# Minibinder interface with a CopG-like DNA-binding protein

The target is the CopG-like domain-containing DNA-binding protein of Granulicella mallensis.

Target sequence: MSLQTVTFKVSEESIAMIDEIAASRQVDRSEILSEALATYLADHENLLADLEEADRQIEAGDFVTHEEIVARYEARIRGAKAA

Starting binder sequence: SRLSFKAFMYLFNSEAKKVEEAIARGRVDEERLERYVKKIERRVEFIVRVFGLSDEEARRLREAVSKLIDLMFEEAEELSR

Predicted structure:
């Protein structure tokens, strides 16, 4: 996999914060940005995987409805208050 | 449907079920619950942005998830006494 150069504008405030983090960790700016990008991409991929699994569970009929989980919380709360 | 609104709600209902079980067993302190809630809130906004939800869809999703979050805090408070 080859590396690509990407150019974009960043606010002065944001870049100052990034540079402060980079200095405290003794790495350069690009390492902080690369880490942030990797985190964003992993979160996006994990979300999509979870949503696809949700679709499969819905098709299989193996799911809890919003009303069911709300009722479960409410019943537990009532029980706790009565104790 | 690959990425339906129903799937968005299923995701959060499933997460809320897992959180309820953890709270009921006394395995969630305030700090951990706040981390769960922040994760949930990040995912809601990520969905709104990434899938381009309309204002009405975003409102519906945020409202439904906010209800779950309120219940999480309420149960945790009642059971941790």

All structures and effects described here are predicted by modelling, and none has been checked by experiment.

## Helix 1 and the N-terminal loop

With Ala16→Phe/Glu20→Asn/Arg43→Lys/Ile47→Leu in the binder, the modelled interaction gets weaker than in the starting design, which serves as the reference until a variant improves on it. In helix 1, Glu20 forms salt bridges with target Arg72 and Arg76, whereas neutral Asn20 engages only target Tyr73. In helix 2, Lys43 fails to keep the arginine's salt bridge with target Asp50. The binder also shifts on the target, so the lost charge pairs are a likely but unproven cause.

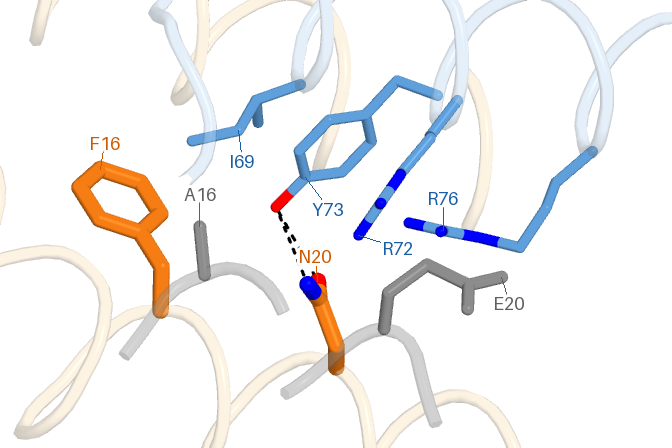
Glu20→Asn and Ala16→Phe near target Arg72, Tyr73 and Arg76, with old side chains in gray, new ones in orange and target residues in blue. Throughout, dashed lines are the polar contacts of just the one model drawn; a bond that most other predictions lack is treated as absent in the text.

Tyr10→Gln/Val19→Ile makes the modelled interaction stronger, and this variant becomes the reference. Like the tyrosine, Gln10 lies against target Ala54, Ile58 and Phe63 and hydrogen-bonds to target Gln57, but its backbone partner on the target changes from Asp62 to Val64. A slimmer polar side chain may fit this junction of helix and loop more easily. Binder position 19 only grazes target Tyr73 before and after, although its contribution cannot be excluded.

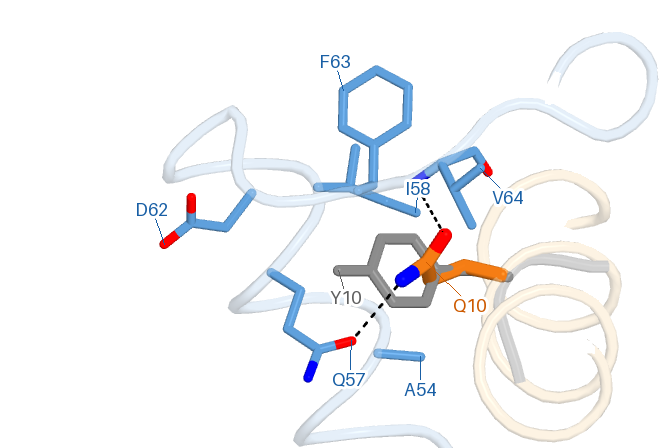
Tyr10→Gln among target Ala54, Gln57, Ile58, Asp62, Phe63 and Val64.

The modelled interaction is essentially unchanged by Leu3→Arg/Phe51→Met, so the reference stays. Arg3, in the binder's N-terminal loop, gains a salt bridge with target Asp55. In helix 2, Met51 rests on target Leu47 instead of Leu48 and Leu51, while binder Gln10 loses its bond to the target Val64 backbone. These changes may cancel, or each may matter little.

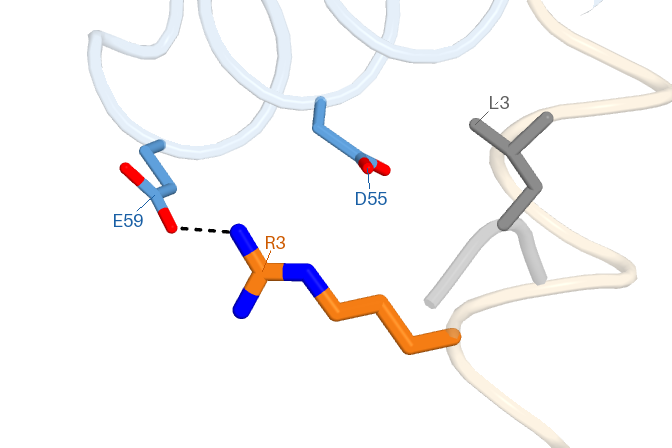
Leu3→Arg near target Asp55 and Glu59, with the old binder laid onto the new pose.

## Helix 3 and the helices beside it

Ile19→Phe/Leu71→Phe/Glu74→Gln/Leu79→Glu leaves the modelled interaction much weaker. In helix 3, Gln74 loses the glutamate's salt bridge with target Lys81, and Glu79 gives up the leucine's nonpolar contact with target Ala80. Phe71 keeps contact with target Val70 and Tyr73 and also reaches target Glu74, while Phe19 stays peripheral. A looser hold on the target's C-terminal helix is a plausible explanation.

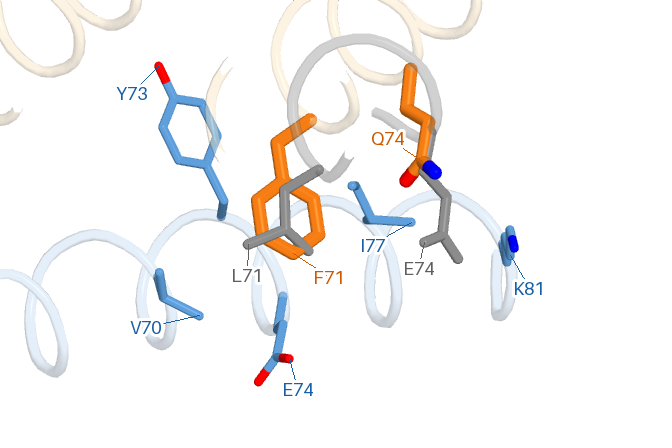
Leu71→Phe and Glu74→Gln beside target Val70, Tyr73, Glu74, Ile77 and Lys81.

A much weaker modelled interaction follows Gln10→Met/Lys17→Arg/Phe46→Val/Glu74→Ile. Met10 lacks the glutamine's hydrogen bonds, and Ile74 cannot pair with target Lys81. In helix 2, Phe46 spans target Tyr40, His44 and Leu47, but the small valine reaches only Leu47. Arg17 keeps a positive charge close to target Arg72. The losses are too dispersed to assign to one replacement.

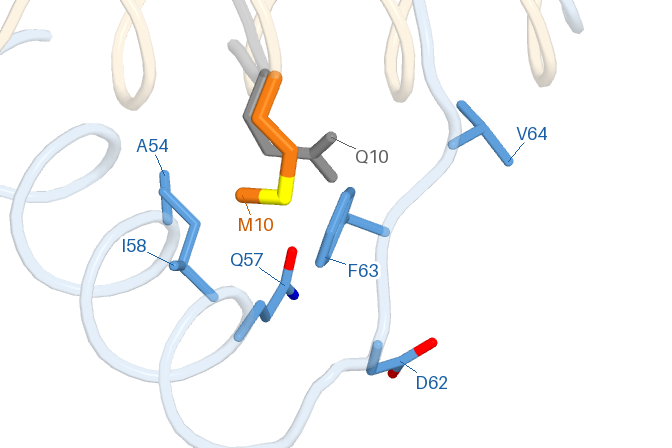
Gln10→Met near target Gln57, Ile58, Phe63 and Val64.

For Lys18→Glu/Glu20→Leu/Glu57→Arg/Leu68→Gln, the modelled interaction is far weaker, and no reliable binding arrangement is predicted. In the reference, binder positions 18 and 57 make no lasting contact with the target, whereas Glu20 pairs with target Arg72 and Arg76 and Leu68 lies against target His66. Removing that charge and making position 68 polar are therefore the likelier causes.

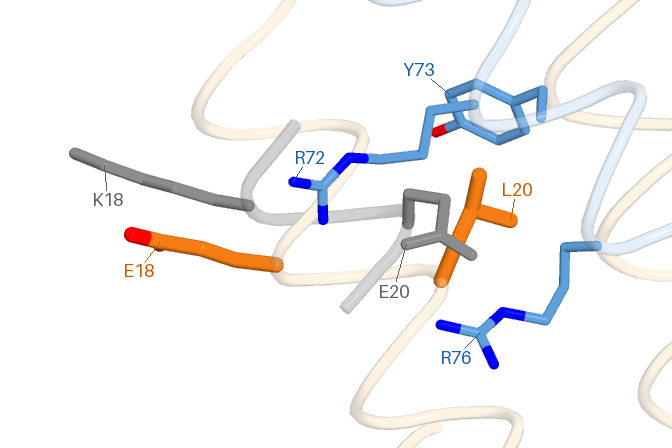
Glu20→Leu and Lys18→Glu with target Arg72, Tyr73 and Arg76, the variant laid onto the earlier design's pose.

Glu20→Tyr/Leu68→Asn sharply weakens the modelled interaction and leaves the binder's placement uncertain. Tyrosine offers the target arginines no negative charge, and asparagine offers target His66 less nonpolar surface than leucine does. The result points to at least one of these binder positions being important, without separating them.

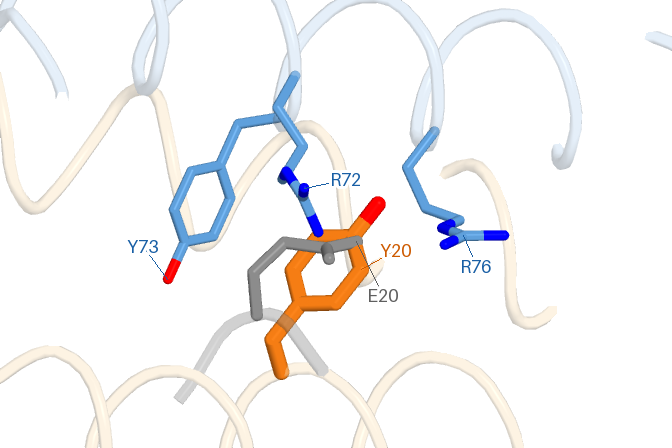
Glu20→Tyr with target Arg72, Tyr73 and Arg76, the variant laid onto the earlier design's pose.

With Ala64→Lys/Glu78→Ile, both in helix 3, the modelled interaction holds about steady and the reference is retained. Lys64 makes fuller contact with target His66, and Ile78 adds target Ala80 to the existing contact with Lys81. Binder Asn13 meanwhile loses its hydrogen bond to target His66. Both positions appear tolerant, but the extra contact brings no net gain.

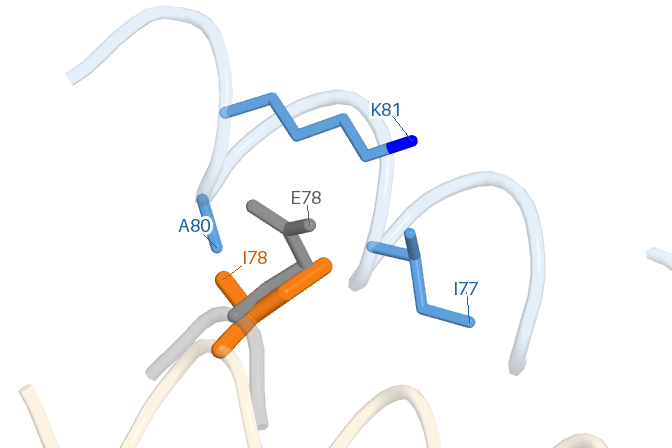
Glu78→Ile beside target Ile77, Ala80 and Lys81.

## Helices 1 and 2 along the target surface

The modelled interaction becomes much weaker with Ala16→Pro/Phe51→Leu. Binder Leu51 makes only marginal contact with the target Leu48 and Leu51 patch that the phenylalanine covers. Pro16 loses the backbone hydrogen bond to target Tyr73, and nearby binder Asn13 loses its bonds to target Val64 and His66. Proline has no backbone NH to sustain a helix, so distortion of helix 1 may contribute.

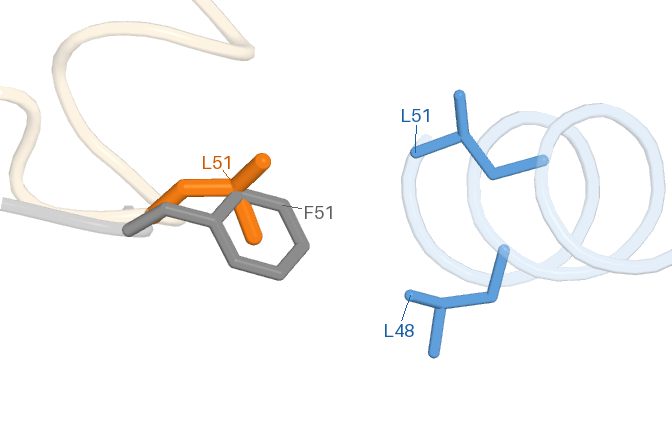
Phe51→Leu next to target Leu48 and Leu51.

Gln10→Met/Glu20→Met/Glu21→Lys/Val50→Glu gives a far weaker modelled interaction, with no dependable bound structure. The replacements remove the hydrogen-bonding amide at position 10 and both glutamates that pair with target Arg72, and Lys21 could repel that arginine. They also put a charge where binder Val50 meets target His44. Any of these could be costly.

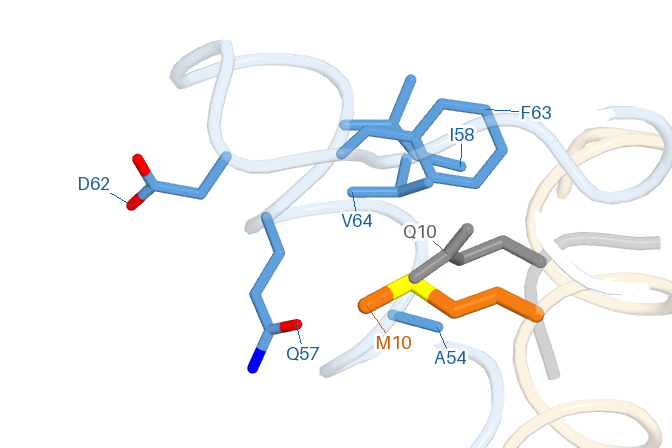
Gln10→Met with target Ala54, Gln57, Ile58 and Phe63.

In the Leu3→Glu/Glu20→Gln/Ile47→Val/Leu68→Lys variant, the modelled interaction is greatly weakened and the complex is not confidently placed. Glutamine has nearly the shape of Glu20 without its charge, which is consistent with the salt bridges mattering. However, Lys68 also replaces the leucine against target His66, Glu3 brings a like charge toward target Asp55, and Val47 shortens the side chain facing target Leu47.

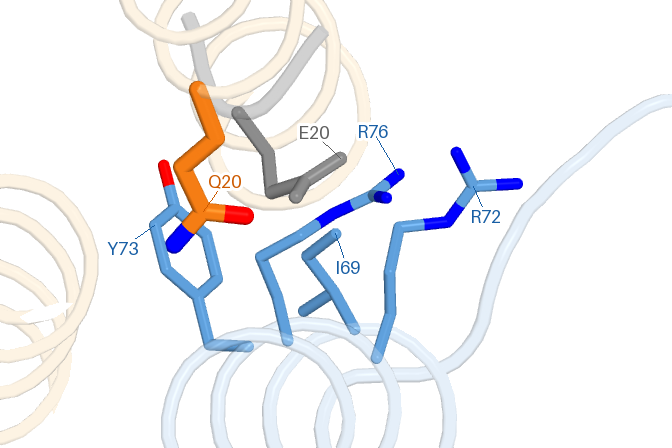
Glu20→Gln with target Arg72, Tyr73 and Arg76, the variant laid onto the earlier design's pose.

Lys17→Arg/Phe46→Leu/Phe51→Arg/Glu75→Pro makes the modelled interaction weaker. Leu46, like valine before it, reaches only target Leu47. Arg51 gains a salt bridge with target Asp55 but leaves target Leu48, and Arg17 still faces the like charge of target Arg72. Pro75 gives up nearly all of the glutamate's contact with target Tyr73, Arg76 and Ile77 and may disturb helix 3. The new charge pair apparently cannot offset these losses.

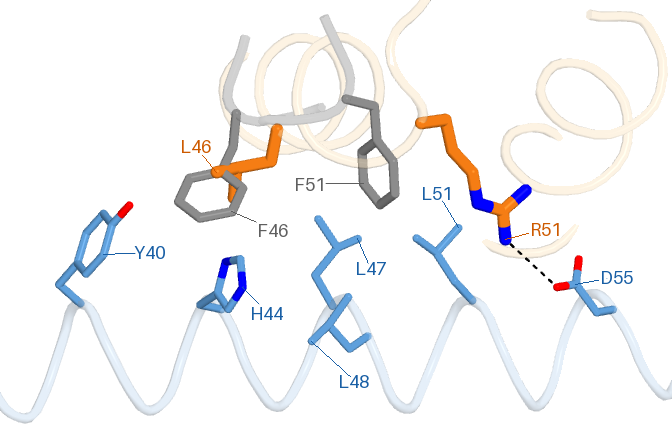
Phe46→Leu and Phe51→Arg along target Tyr40, His44, Leu47, Leu48, Leu51 and Asp55.

A stronger modelled interaction results from Lys17→Leu/Ile47→Thr/Phe51→Met/Gly52→Arg, which becomes the reference. Leu17 keeps the lysine's contacts with target Ile69 and Arg72 without its positive charge, probably relieving repulsion. Met51 covers target Leu48 and Leu51, Thr47 only brushes target Leu47, and Arg52 has no stable target partner. Helix 2 gains contacts elsewhere, as binder Arg43 hydrogen-bonds to the target Asn46 backbone and Phe46 reaches target Asp43. Binder Gln10 loses its bond to target Val64, which thus seems dispensable. No single replacement can be credited.

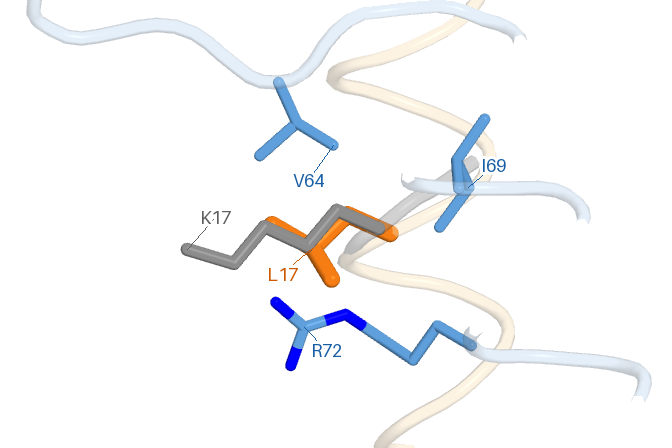
Lys17→Leu near target Val64, Ile69 and Arg72.

## Contacts around target Ile58 and Tyr73

Ser4→Leu/Glu20→Tyr weakens the modelled interaction greatly, and the binder moves on the target. Tyr20 makes no lasting contact, losing the glutamate's hold on target Tyr73 and Arg76. Leu4, at a loop position previously clear of the target, only grazes target His66. Because binder Leu68 is intact here, this variant strengthens the case that Glu20 itself matters.

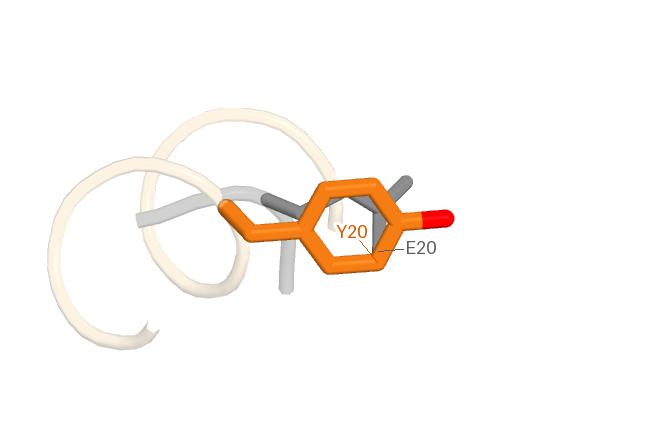
Glu20→Tyr with the old binder laid onto the new pose and no target residue close enough to be drawn.

The modelled interaction is far weaker for Gln10→Leu/Glu20→Arg/Leu71→Glu/Glu75→Gln, and no trustworthy complex emerges. Arg20 reverses the charge facing target Arg76, and Glu71 introduces a charge where leucine lies on target Val70 and Tyr73. Leu10 cannot hydrogen-bond to target Gln57. These mismatches seem more serious than the conservative change at position 75.

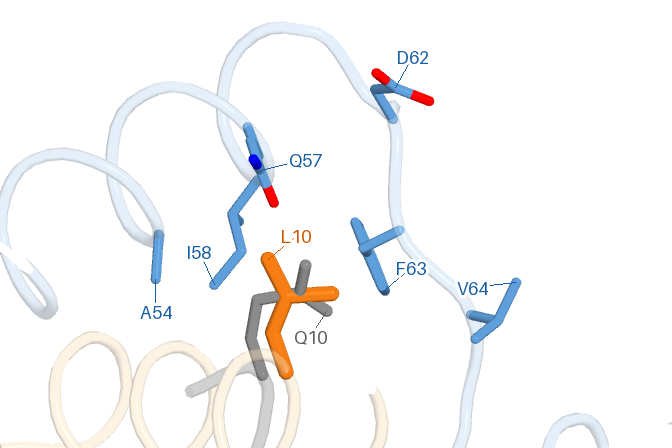
Gln10→Leu with target Ala54, Gln57, Ile58 and Phe63.

Ala7→Lys/Glu75→Leu has no clear effect on the modelled interaction and is not carried forward. Lys7 extends from helix 1 to target Leu51 and forms a salt bridge with target Asp55, but binder Leu3 loses contact with those same residues, suggesting an even exchange. Leu75 keeps the glutamate's contacts with target Tyr73, Arg76 and Ile77, so this position appears to need bulk more than charge.

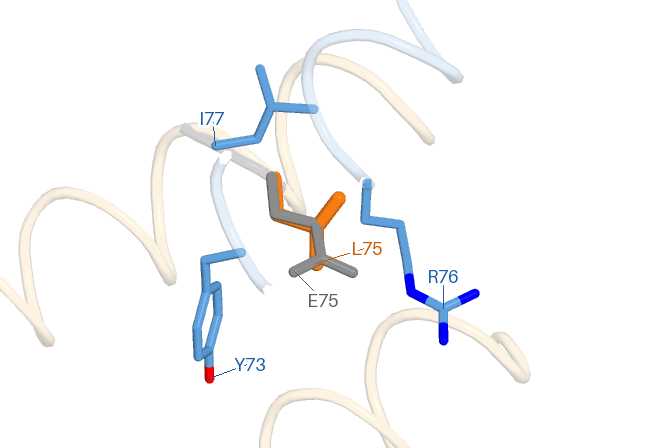
Glu75→Leu against target Tyr73, Arg76 and Ile77.

With Asn13→Pro/Leu17→Arg/Leu71→Ala/Glu78→Gly, the modelled interaction gets much weaker and the binding arrangement is unresolved. Proline replaces the asparagine that meets target His66 and Ile69, and Arg17 restores a positive charge beside target Arg72. Ala71 removes most of the side chain covering target Val70 and Tyr73. Proline and glycine may also destabilize their helices.

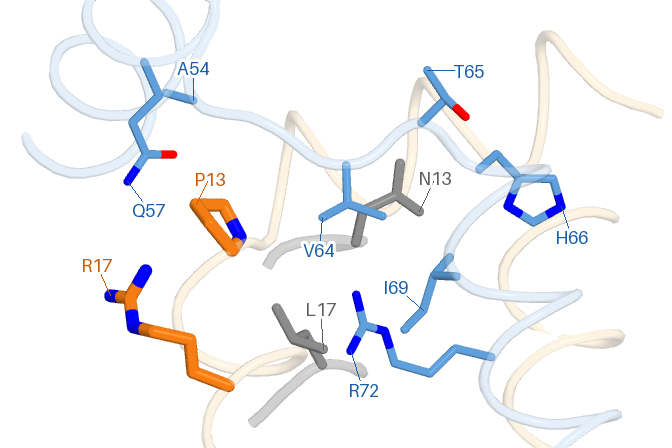
Asn13→Pro and Leu17→Arg with target His66, Ile69 and Arg72, the variant laid onto the earlier design's pose.

Gln10→Tyr/Thr47→Ile, which restores two starting residues, makes the modelled interaction much weaker. Tyr10 keeps the glutamine's contacts, including the hydrogen bond to target Gln57, and Ile47 meets target Leu47 more fully than threonine does. Binder Arg43, however, loses its contact with target Leu47 and its bond to the Asn46 backbone. The larger side chains may alter how the helices sit, but the contacts do not fully explain the size of the loss.

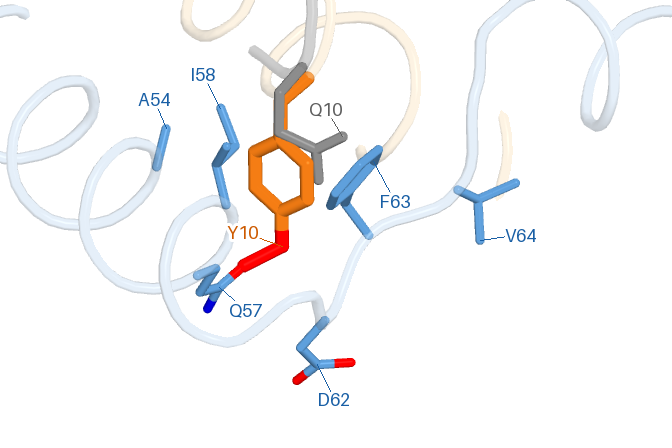
Gln10→Tyr among target Ala54, Gln57, Ile58 and Phe63.

## The interface as a whole

The best design carries Tyr10→Gln/Lys17→Leu/Val19→Ile/Ile47→Thr/Phe51→Met/Gly52→Arg. Its modelled interaction is much stronger than that of the starting design, and its interface is predicted with confidence.

Final binder sequence: SRLSFKAFMQLFNSEALKIEEAIARGRVDEERLERYVKKIERRVEFTVRVMRLSDEEARRLREAVSKLIDLMFEEAEELSR

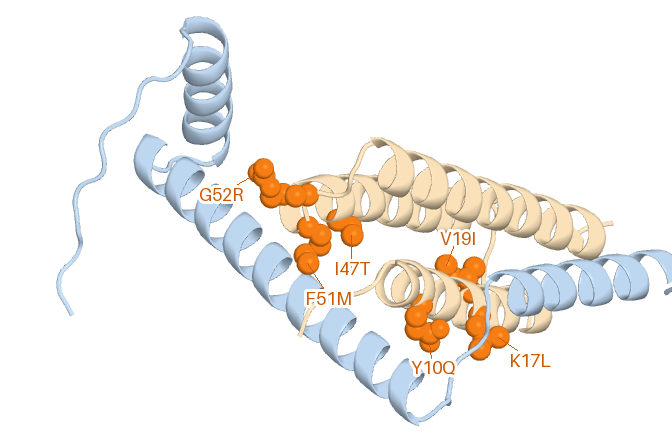
The whole final complex, with the target in pale blue, the binder in pale orange and side chains that differ from the start as orange spheres.

On helix 1, the predictions favor glutamate at binder position 20, against target Tyr73 and Arg76. Every variant that replaces it is weaker in the model, although each carries other replacements. They also favor glutamine at position 10, which combines packing with a hydrogen bond to target Gln57, and a nonpolar leucine at position 17 beside target Ile69 and Arg72.

On helix 2, the preferred features are Arg43 paired with target Asp50, a large aromatic side chain at position 46 across target Tyr40, His44 and Leu47, and methionine or phenylalanine at position 51 over the target's leucines. Threonine at position 47 accompanies the best result, though its effect is not isolated. On helix 3, the predictions support keeping Leu68 and Leu71 against target His66, Val70 and Tyr73, along with Glu74 near target Ile77, while positions 75 and 78 accept branched nonpolar side chains.

The models argue against prolines within the helices, positive charge facing target Arg72 or Arg76, and small or polar substitutes at binder positions 46, 68 and 71. Added salt bridges to target Asp55 bring no predicted net gain in the combinations examined.